Interviewer: What is the target?

Designer: It is coenzyme PQQ synthesis protein D, or PqqD, from Aliiruegeria, possibly just one domain of it. The binder is a nanobody.

Interviewer: The target sequence is MNATYATTDGVLESKLGDETVLLDMESGQYFGLDPVGSFVWHGLKDGKAPAEIIARLSEEFTDVPDSARADVVTFLRELAEKKLISPNA

The starting nanobody is QVQLQESGGGLVQAGGSLRLSCAASGRTDRITSMGWFRQAPGKEREFVATINWRAGRTYYTDSVKGRFTISRDNAKNTVYLQMNSLKPDDTAVYYCAARLSFIYDLDNPEDAYYWGQGTQVTVSS

The predicted pose of the binder on its target:
């Protein structure tokens, strides 16, 4: 996937070690992103396309599974469903 | 799409030790963390311990800290809970749990887990 995504305005983030805490100010909901989720989230914030983020996973983590592309696609769908990201126009 | 099989429960005297095991099968390549919850009769299920699958970081509820140790064997897709200095208050059904998602609701973290059927731990005085 070569499209890029924007993180939603009004989502505040805080780092907790190699995890990230998100606060959606509109709903008041808190979310946790584990270390892989945090890496993907910050790649999106840096303007990277999902394909580039996936290619860099093995540089940052051990034991990256063959399913990593599908796992990231599922995660992006979860972020979009929670209105934490949207595709760039 | 993950199946969890607990083992190692049983009856033990107070002060004793017990080791629980949980073997995962199915989409084990997707597991992001594994852990243990427990439910005593008439109480809500409570968090006991988790281990982050990729980073190896562990977390414990305060009441078990220093007594219980969670560990993993990635080659066997298995997590263990070593329970030492057991007390009658530790009596519960212990559930293995696995998360396959990189995102979780901090207010409802249980919604992101797959669950085993549970194993009974009974600590007699």
């Amino acid at each position: 996937m070569n499209a890029t995504y924007a993180t939603t305005d009004g989502v505040l983030e805080s780092k907790l070690g190699d995890e990230t805490v998100l606060l959606d100010m509109e709903s008041g909901q808190y979310f946790g992103l584990d270390p892989v989720g945090s890496f993907v989230w910050h790649g999106l914030k840096d303007g990277k396309a999902p394909a580039e983020i996936i290619a860099r996973l093995s540089e940052e983590f051990t034991d990256v599974p063959d399913s990593a592309r599908a796992d990231v696609v599922t995660f992006l769908r979860e972020l979009a469903e929670k209105k934490l990201i949207s595709p760039n126009a | 799409q993950v199946q969890l099989q607990e083992s190692g429960g049983g009856l033990v005297q107070a002060g004793g030790s017990l080791r629980l095991s949980c073997a995962a099968s199915g989409r084990t390549d997707r597991i992001t963390s594994m852990g243990w919850f427990r439910q005593a009769p008439g109480k809500e299920r409570e968090f006991v311990a988790t281990i982050n699958w990729r980073a190896g970081r562990t977390y414990y509820t305060d009441s078990v800290k220093g007594r219980f140790t969670i560990s993993r064997d990635n080659a066997k897709n298995t997590v263990y809970l070593q329970m030492n200095s057991l007390k009658p208050d530790d009596t519960a059904v212990y559930y293995c749990a696995a998360r396959l998602s990189f995102i979780y609701d901090l207010d409802n973290p249980e919604d992101a887990y797959y669950w085993g059927q549970g194993t009974q731990v009974t600590v007699s005085s």

Where do they meet?

Designer: With each chain numbered sequentially, without antibody numbering, the nanobody's CDR3 loop runs along the target strand spanning Tyr30 to Leu33 and reaches helices bearing Val36 and Phe75. CDR1 and CDR2 lie near target Asp71, Pro65 and Asp18. All structures and binding effects here are computed, not measured.

Interviewer: Each design is compared with the template, the best one so far. What does Arg54 to Ile in CDR2 do?

Designer: Predicted binding is much stronger. Arginine only grazes the target, whereas isoleucine settles against its Val36, Phe61 and Pro65, a nonpolar patch that probably suits a hydrocarbon better than a charge. Binder Ala55 also gains contact with Phe61, and binder Tyr59 hydrogen-bonds to Asp18. This becomes the template.

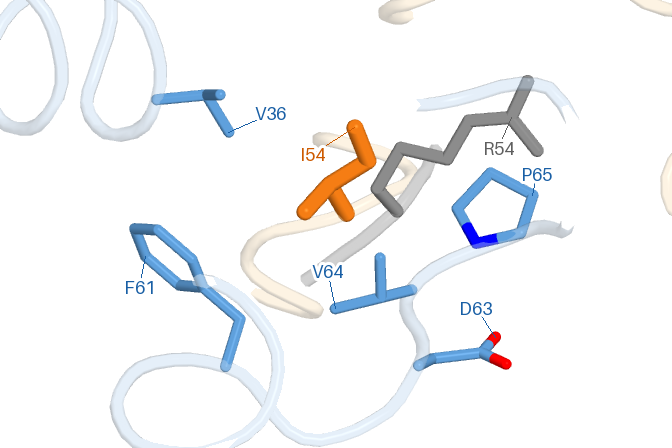
Arg54 to Ile by target Val36, Phe61 and Pro65, with the old binder overlaid on the new pose, the old side chain gray, the new orange and target residues blue. These views use one predicted model apiece and draw its polar contacts as dashes; the text counts only contacts that most of the models share.

Interviewer: And Tyr59 to Arg, also in CDR2?

Designer: It is predicted to be neutral, so the template stays. The hydrogen bond to target Asp18 disappears and arginine finds no steady partner, suggesting that this bond contributes little.

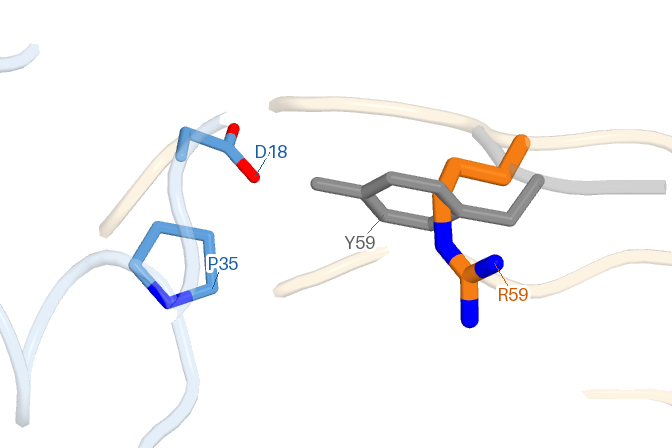
Tyr59 to Arg, with target Asp18 and Pro35.

Interviewer: What about Phe102 to Ile in CDR3?

Designer: That ranks far worse. The phenyl ring sits among target Asp34, Val36, Gly37, Asp71 and Phe75. Isoleucine keeps the backbone hydrogen bond to Asp34 but no longer reaches Gly37. Its early branching may fit this pocket poorly.

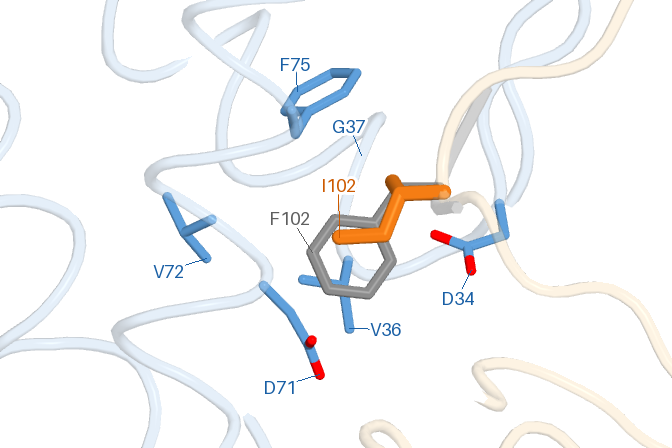
Phe102 to Ile, with target Val36, Gly37 and Phe75.

Interviewer: How does Ala112 to Tyr in CDR3 fare?

Designer: It scores below the template. Alanine has no lasting target contact, while tyrosine hydrogen-bonds to target Lys82. The added bond does not explain the decline.

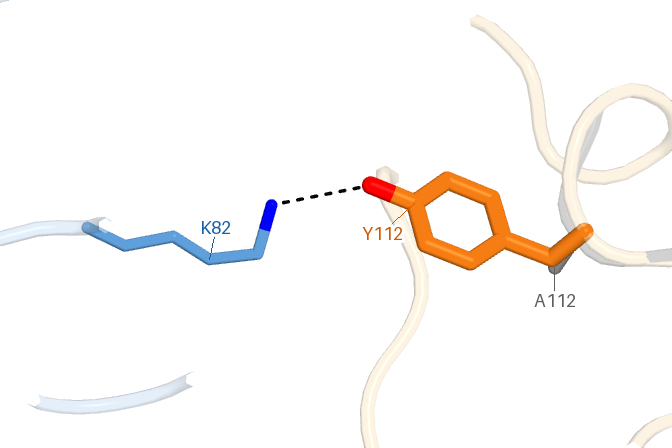
Ala112 to Tyr, with target Lys82.

Interviewer: Suppose Tyr59 to Lys comes with Ser101 to Tyr in CDR3?

Designer: The pair is predicted to be strongly deleterious, and the nanobody cannot be placed reliably. In the template, these positions hydrogen-bond to target Asp18 and Glu78, respectively. Since position 59 tolerates arginine, crowding at 101 is my suspicion, but neither substitution is isolated.

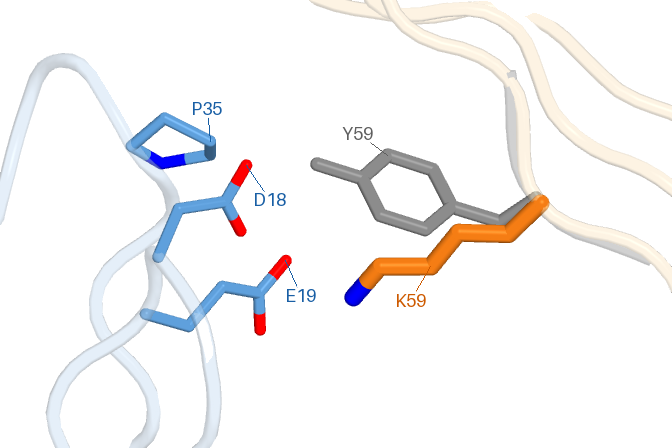
Tyr59 to Lys, laid onto the earlier design's pose, with target Asp18, Glu19 and Pro35.

Interviewer: What happens with Asn52 to Thr in CDR2?

Designer: Predicted binding is weaker. Asparagine hydrogen-bonds to target Asp34, while threonine makes no steady contact. Its shorter side chain probably cannot span the gap.

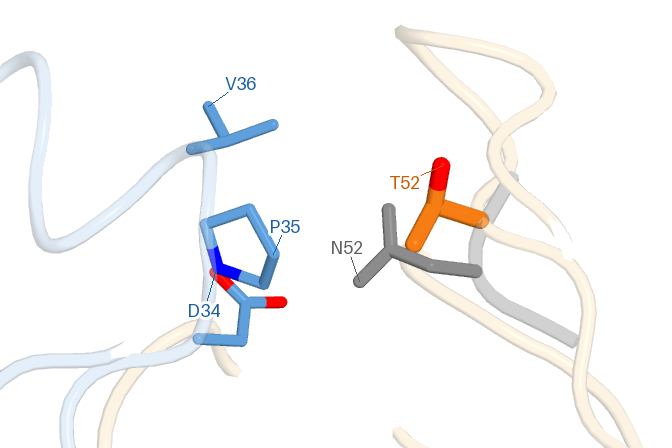
Asn52 to Thr, with target Asp34, Pro35 and Val36.

Interviewer: And Arg57 to Thr in CDR2, with Asp105 to Val in CDR3?

Designer: Together they rank worse. Valine meets target Phe31, where aspartate only brushed Tyr30. However, threonine gives up arginine's salt bridge to target Asp18, and binder Tyr59 loses its bond there too. Losing that charge pairing may outweigh the nonpolar gain.

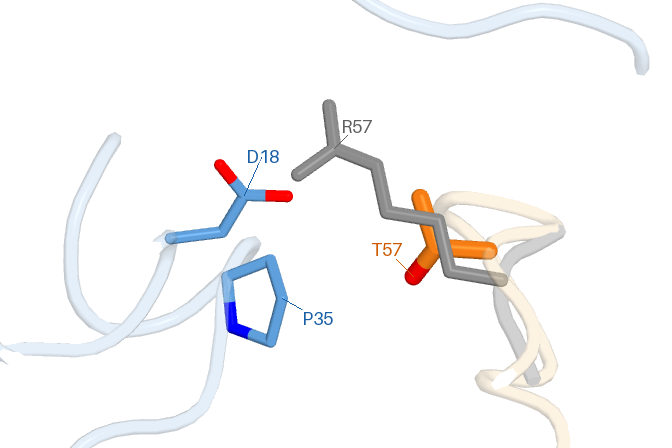
Arg57 to Thr, with target Asp18 and Pro35.

Interviewer: What of Arg99 to Gln with Ser101 to Lys, both in CDR3?

Designer: This design scores far below the template. The substitutions remove an arginine that forms a salt bridge with target Asp34 and a serine that hydrogen-bonds to Glu78. Lysine might seem a good partner for glutamate, but the modelled complex is too uncertain to show any new contacts.

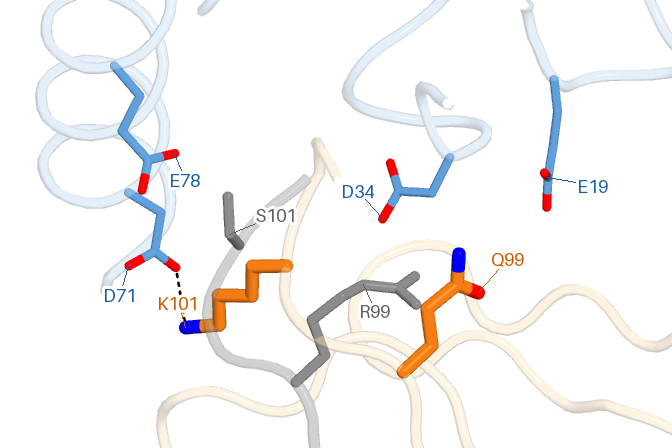
Arg99 to Gln and Ser101 to Lys, with target Asp34 and Glu78.

Interviewer: How about Tyr104 to Asn in CDR3?

Designer: That is predicted to be deleterious. The backbone hydrogen bond to target Gly32 survives, but the ring's contact with Gly32 and the hydrogen bond to Glu19 go. Binder Tyr59 and Arg99 also lose their links to Asp18 and Asp34. Tyrosine probably supplies both reach and a flat surface over the glycine.

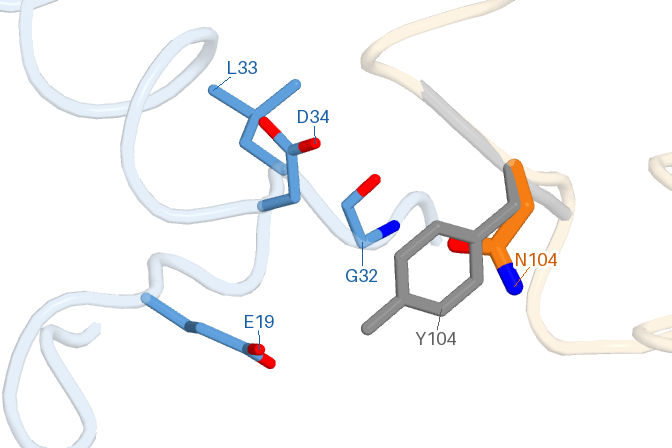
Tyr104 to Asn, with target Glu19 and Gly32.

Interviewer: And Phe102 to Leu with Asp107 to Glu, both in CDR3?

Designer: The design ranks about level, and the template stands. Leucine loses target Asp71 but, unlike isoleucine, retains Gly37 along with Val36 and Phe75, so it may fill the pocket adequately. Either acid at 107 only skims target Tyr30.

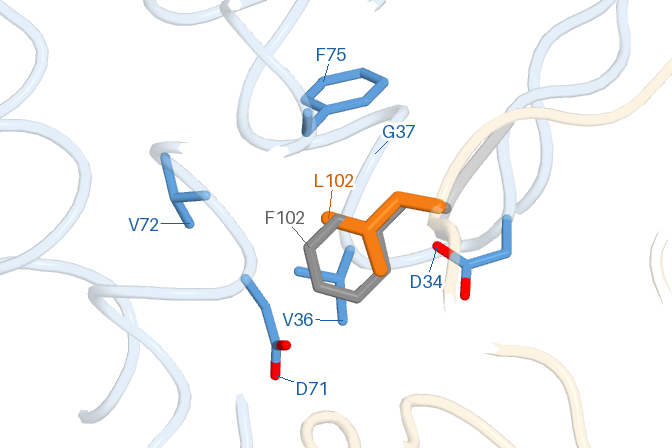
Phe102 to Leu, with target Val36, Gly37 and Phe75.

Interviewer: What if Ile54 to Arg is combined with Arg57 to Gly?

Designer: Predicted binding is much weaker. Arg54 takes over the salt bridge to target Asp18 and still touches Phe61, but leaves Val36 and Pro65 to binder Trp53. Glycine holds nothing, and binder Asn52 loses its bond to Asp34. This fits a preference for isoleucine at 54, though both substitutions may contribute.

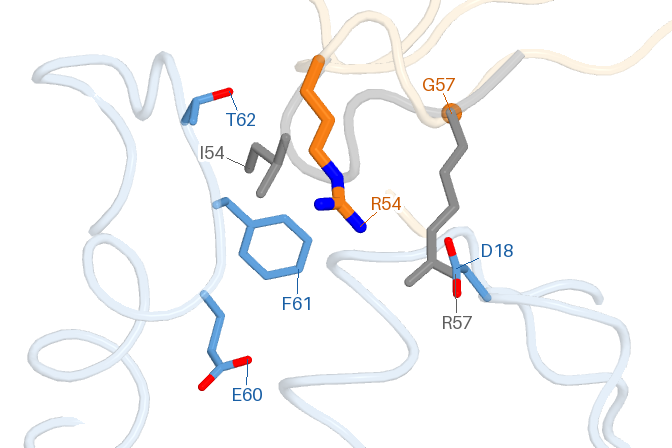
Ile54 to Arg and Arg57 to Gly, with the old binder overlaid on the new pose, near target Asp18 and Phe61.

Interviewer: What does Leu106 to Val in CDR3 do?

Designer: It scores about the same and is not kept. Valine loses target Val21 and Gly32 but preserves contact with Tyr30 and Phe31, including the backbone hydrogen bond to Tyr30. Those apparently suffice.

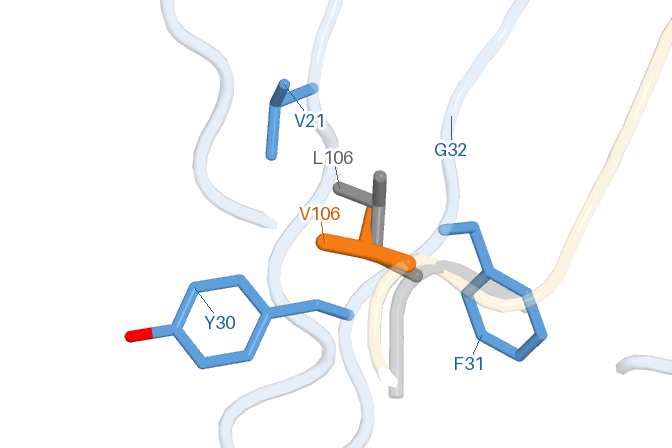
Leu106 to Val, with target Val21, Tyr30 and Phe31.

Interviewer: And Ala55 to Ile in CDR2?

Designer: This is predicted to be beneficial and becomes the template. Alanine touches target Pro35 and Phe61, and isoleucine only Phe61. Meanwhile binder Ile54 loses Phe61, and binder Arg99 loses its salt bridge. A larger nonpolar group may cover the ring better, but the contacts alone do not explain the gain.

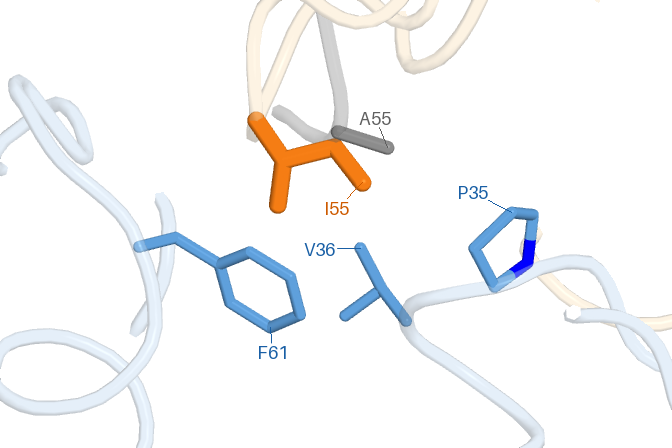
Ala55 to Ile, with target Pro35, Val36 and Phe61.

Interviewer: How does Ile55 to Val with Phe102 to Lys compare?

Designer: It ranks far worse. Valine keeps target Phe61 and adds Val36. Lysine still reaches Gly37 and Phe75 but loses Asp71 and Val72, which the ring touches in this template. A charge in that largely nonpolar pocket is the likelier problem, although the pair leaves this unproven.

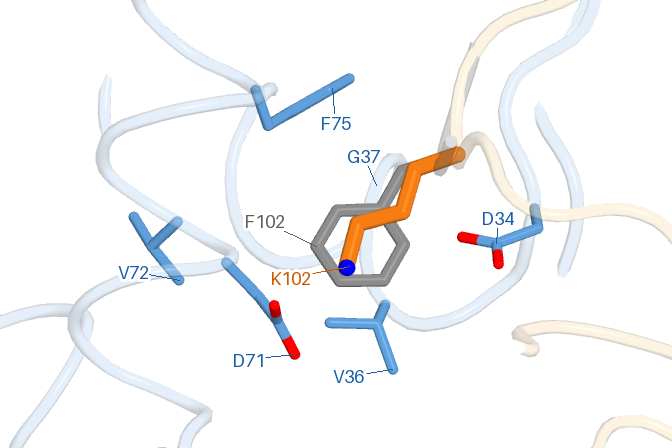
Phe102 to Lys, with target Gly37, Asp71, Val72 and Phe75.

Interviewer: What about Leu106 to Val on this template?

Designer: Predicted binding is again essentially unchanged, so leucine stays. Valine gives up target Val21 while holding Tyr30 and Phe31, further suggesting that the Val21 contact is dispensable.

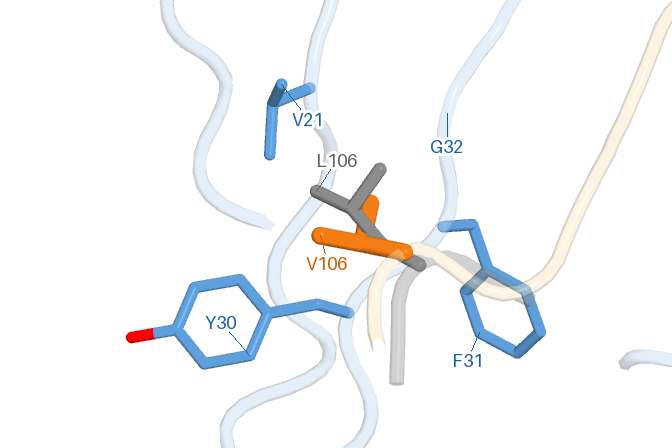
Leu106 to Val, with target Val21, Tyr30 and Phe31.

Interviewer: And Ile103 to Asn in CDR3?

Designer: That scores far below the template. Isoleucine nestles among target Phe31, Leu33, Phe75, Glu78 and Lys82. Asparagine retains only Phe75, and binder Ser101 loses its bond to Glu78. A polar amide is probably ill suited to this hydrophobic hollow.

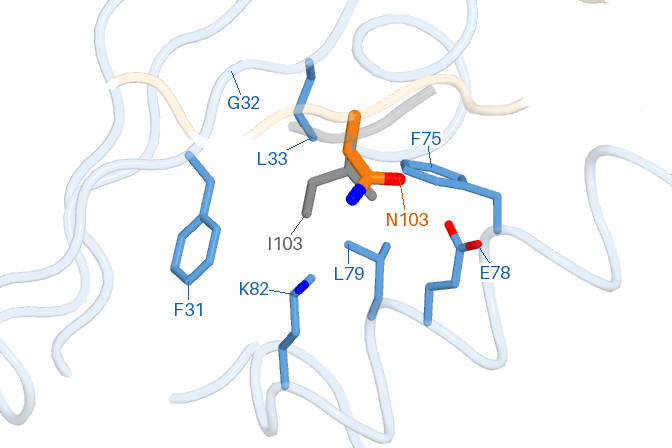
Ile103 to Asn, with target Phe31, Leu33 and Phe75.

Interviewer: What comes of Thr32 to Ile in CDR1 with Trp53 to Leu in CDR2?

Designer: Predicted binding is stronger, and both enter the template. Isoleucine rests against target Asp71, which threonine scarcely reached, while leucine, like tryptophan, only grazes Pro65. Binder Arg99 regains its salt bridge to Asp34. A snugger fit may be responsible, but the credit cannot be divided.

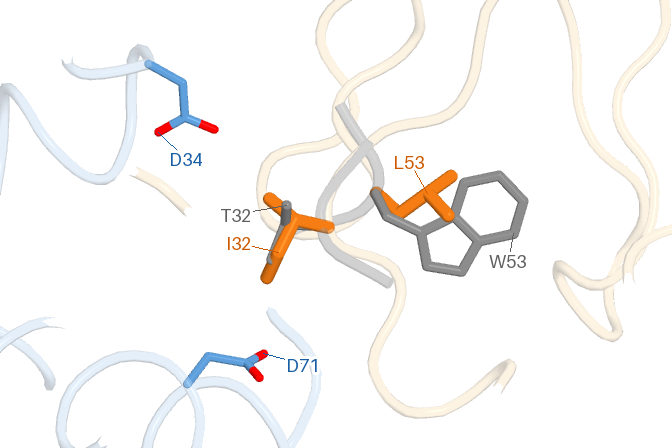
Thr32 to Ile and Trp53 to Leu, with target Asp34 and Asp71.

Interviewer: And Asp107 to Arg?

Designer: The substitution is predicted to be neutral and is left out. Aspartate just brushes target Gln29 and Tyr30, whereas arginine lies against Tyr30 and hydrogen-bonds to the Gly28 backbone. Such peripheral contacts may merely offset the cost of immobilizing a flexible side chain.

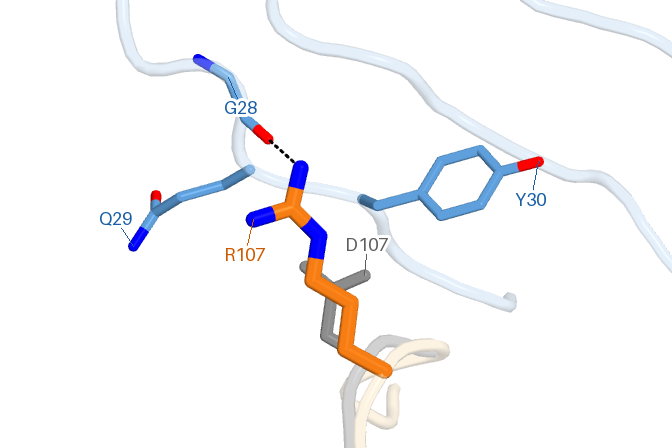
Asp107 to Arg, with target Gly28, Gln29 and Tyr30.

Interviewer: What about Phe102 to Gly?

Designer: It ranks far worse, with no dependable placement on the target. Glycine removes the ring that sits among target Val36, Gly37, Val72 and Phe75, presumably emptying the pocket and loosening CDR3.

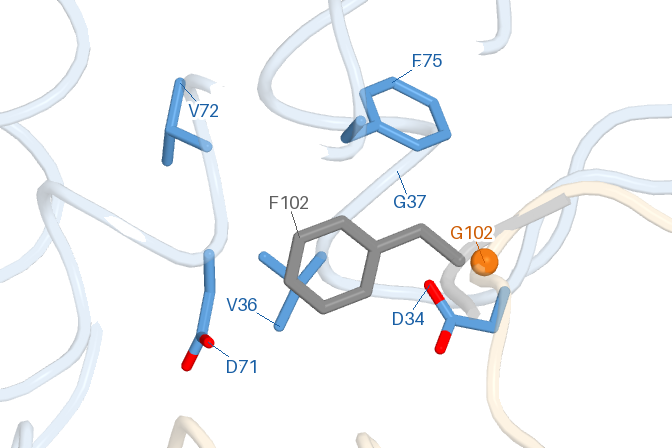
Phe102 to Gly, with target Val36, Gly37, Val72 and Phe75.

Interviewer: Which design is best overall?

Designer: The one carrying Thr32 to Ile, Trp53 to Leu, Arg54 to Ile and Ala55 to Ile. It ranks far better than the start, and its interface is confidently predicted.

Its sequence is QVQLQESGGGLVQAGGSLRLSCAASGRTDRIISMGWFRQAPGKEREFVATINLIIGRTYYTDSVKGRFTISRDNAKNTVYLQMNSLKPDDTAVYYCAARLSFIYDLDNPEDAYYWGQGTQVTVSS

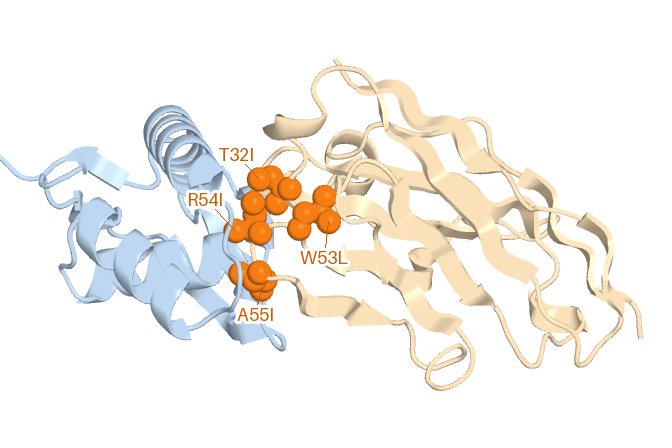
The whole final complex, with the target pale blue, the binder pale orange and side chains that differ from the start as orange spheres.

Interviewer: So what does this target want from a binder?

Designer: The predictions favor a CDR3 whose backbone pairs with target Tyr30, Gly32 and Asp34. Binder position 102 suits phenylalanine, or perhaps leucine, against Gly37 and Phe75. Position 103 suits hydrophobic isoleucine beside Phe31 and Leu33, and 104 suits a tyrosine reaching Glu19. In CDR2, isoleucines at 54 and 55 cover the target's Val36, Phe61 and Pro65 patch. Ile32 with Leu53 is favored as a pair.

Around that core, they favor keeping binder Asn52 for target Asp34. Binder Arg57, Arg99 and Ser101 also seem worth keeping for their acidic partners, though that evidence comes from paired substitutions. Positions 59, 106 and 107 allow some latitude.

They disfavor charge at 54, isoleucine, glycine and probably lysine at 102, asparagine at 103 or 104, and tyrosine at 112. Fitting the nonpolar patches appears to matter more than adding hydrogen bonds at the rim.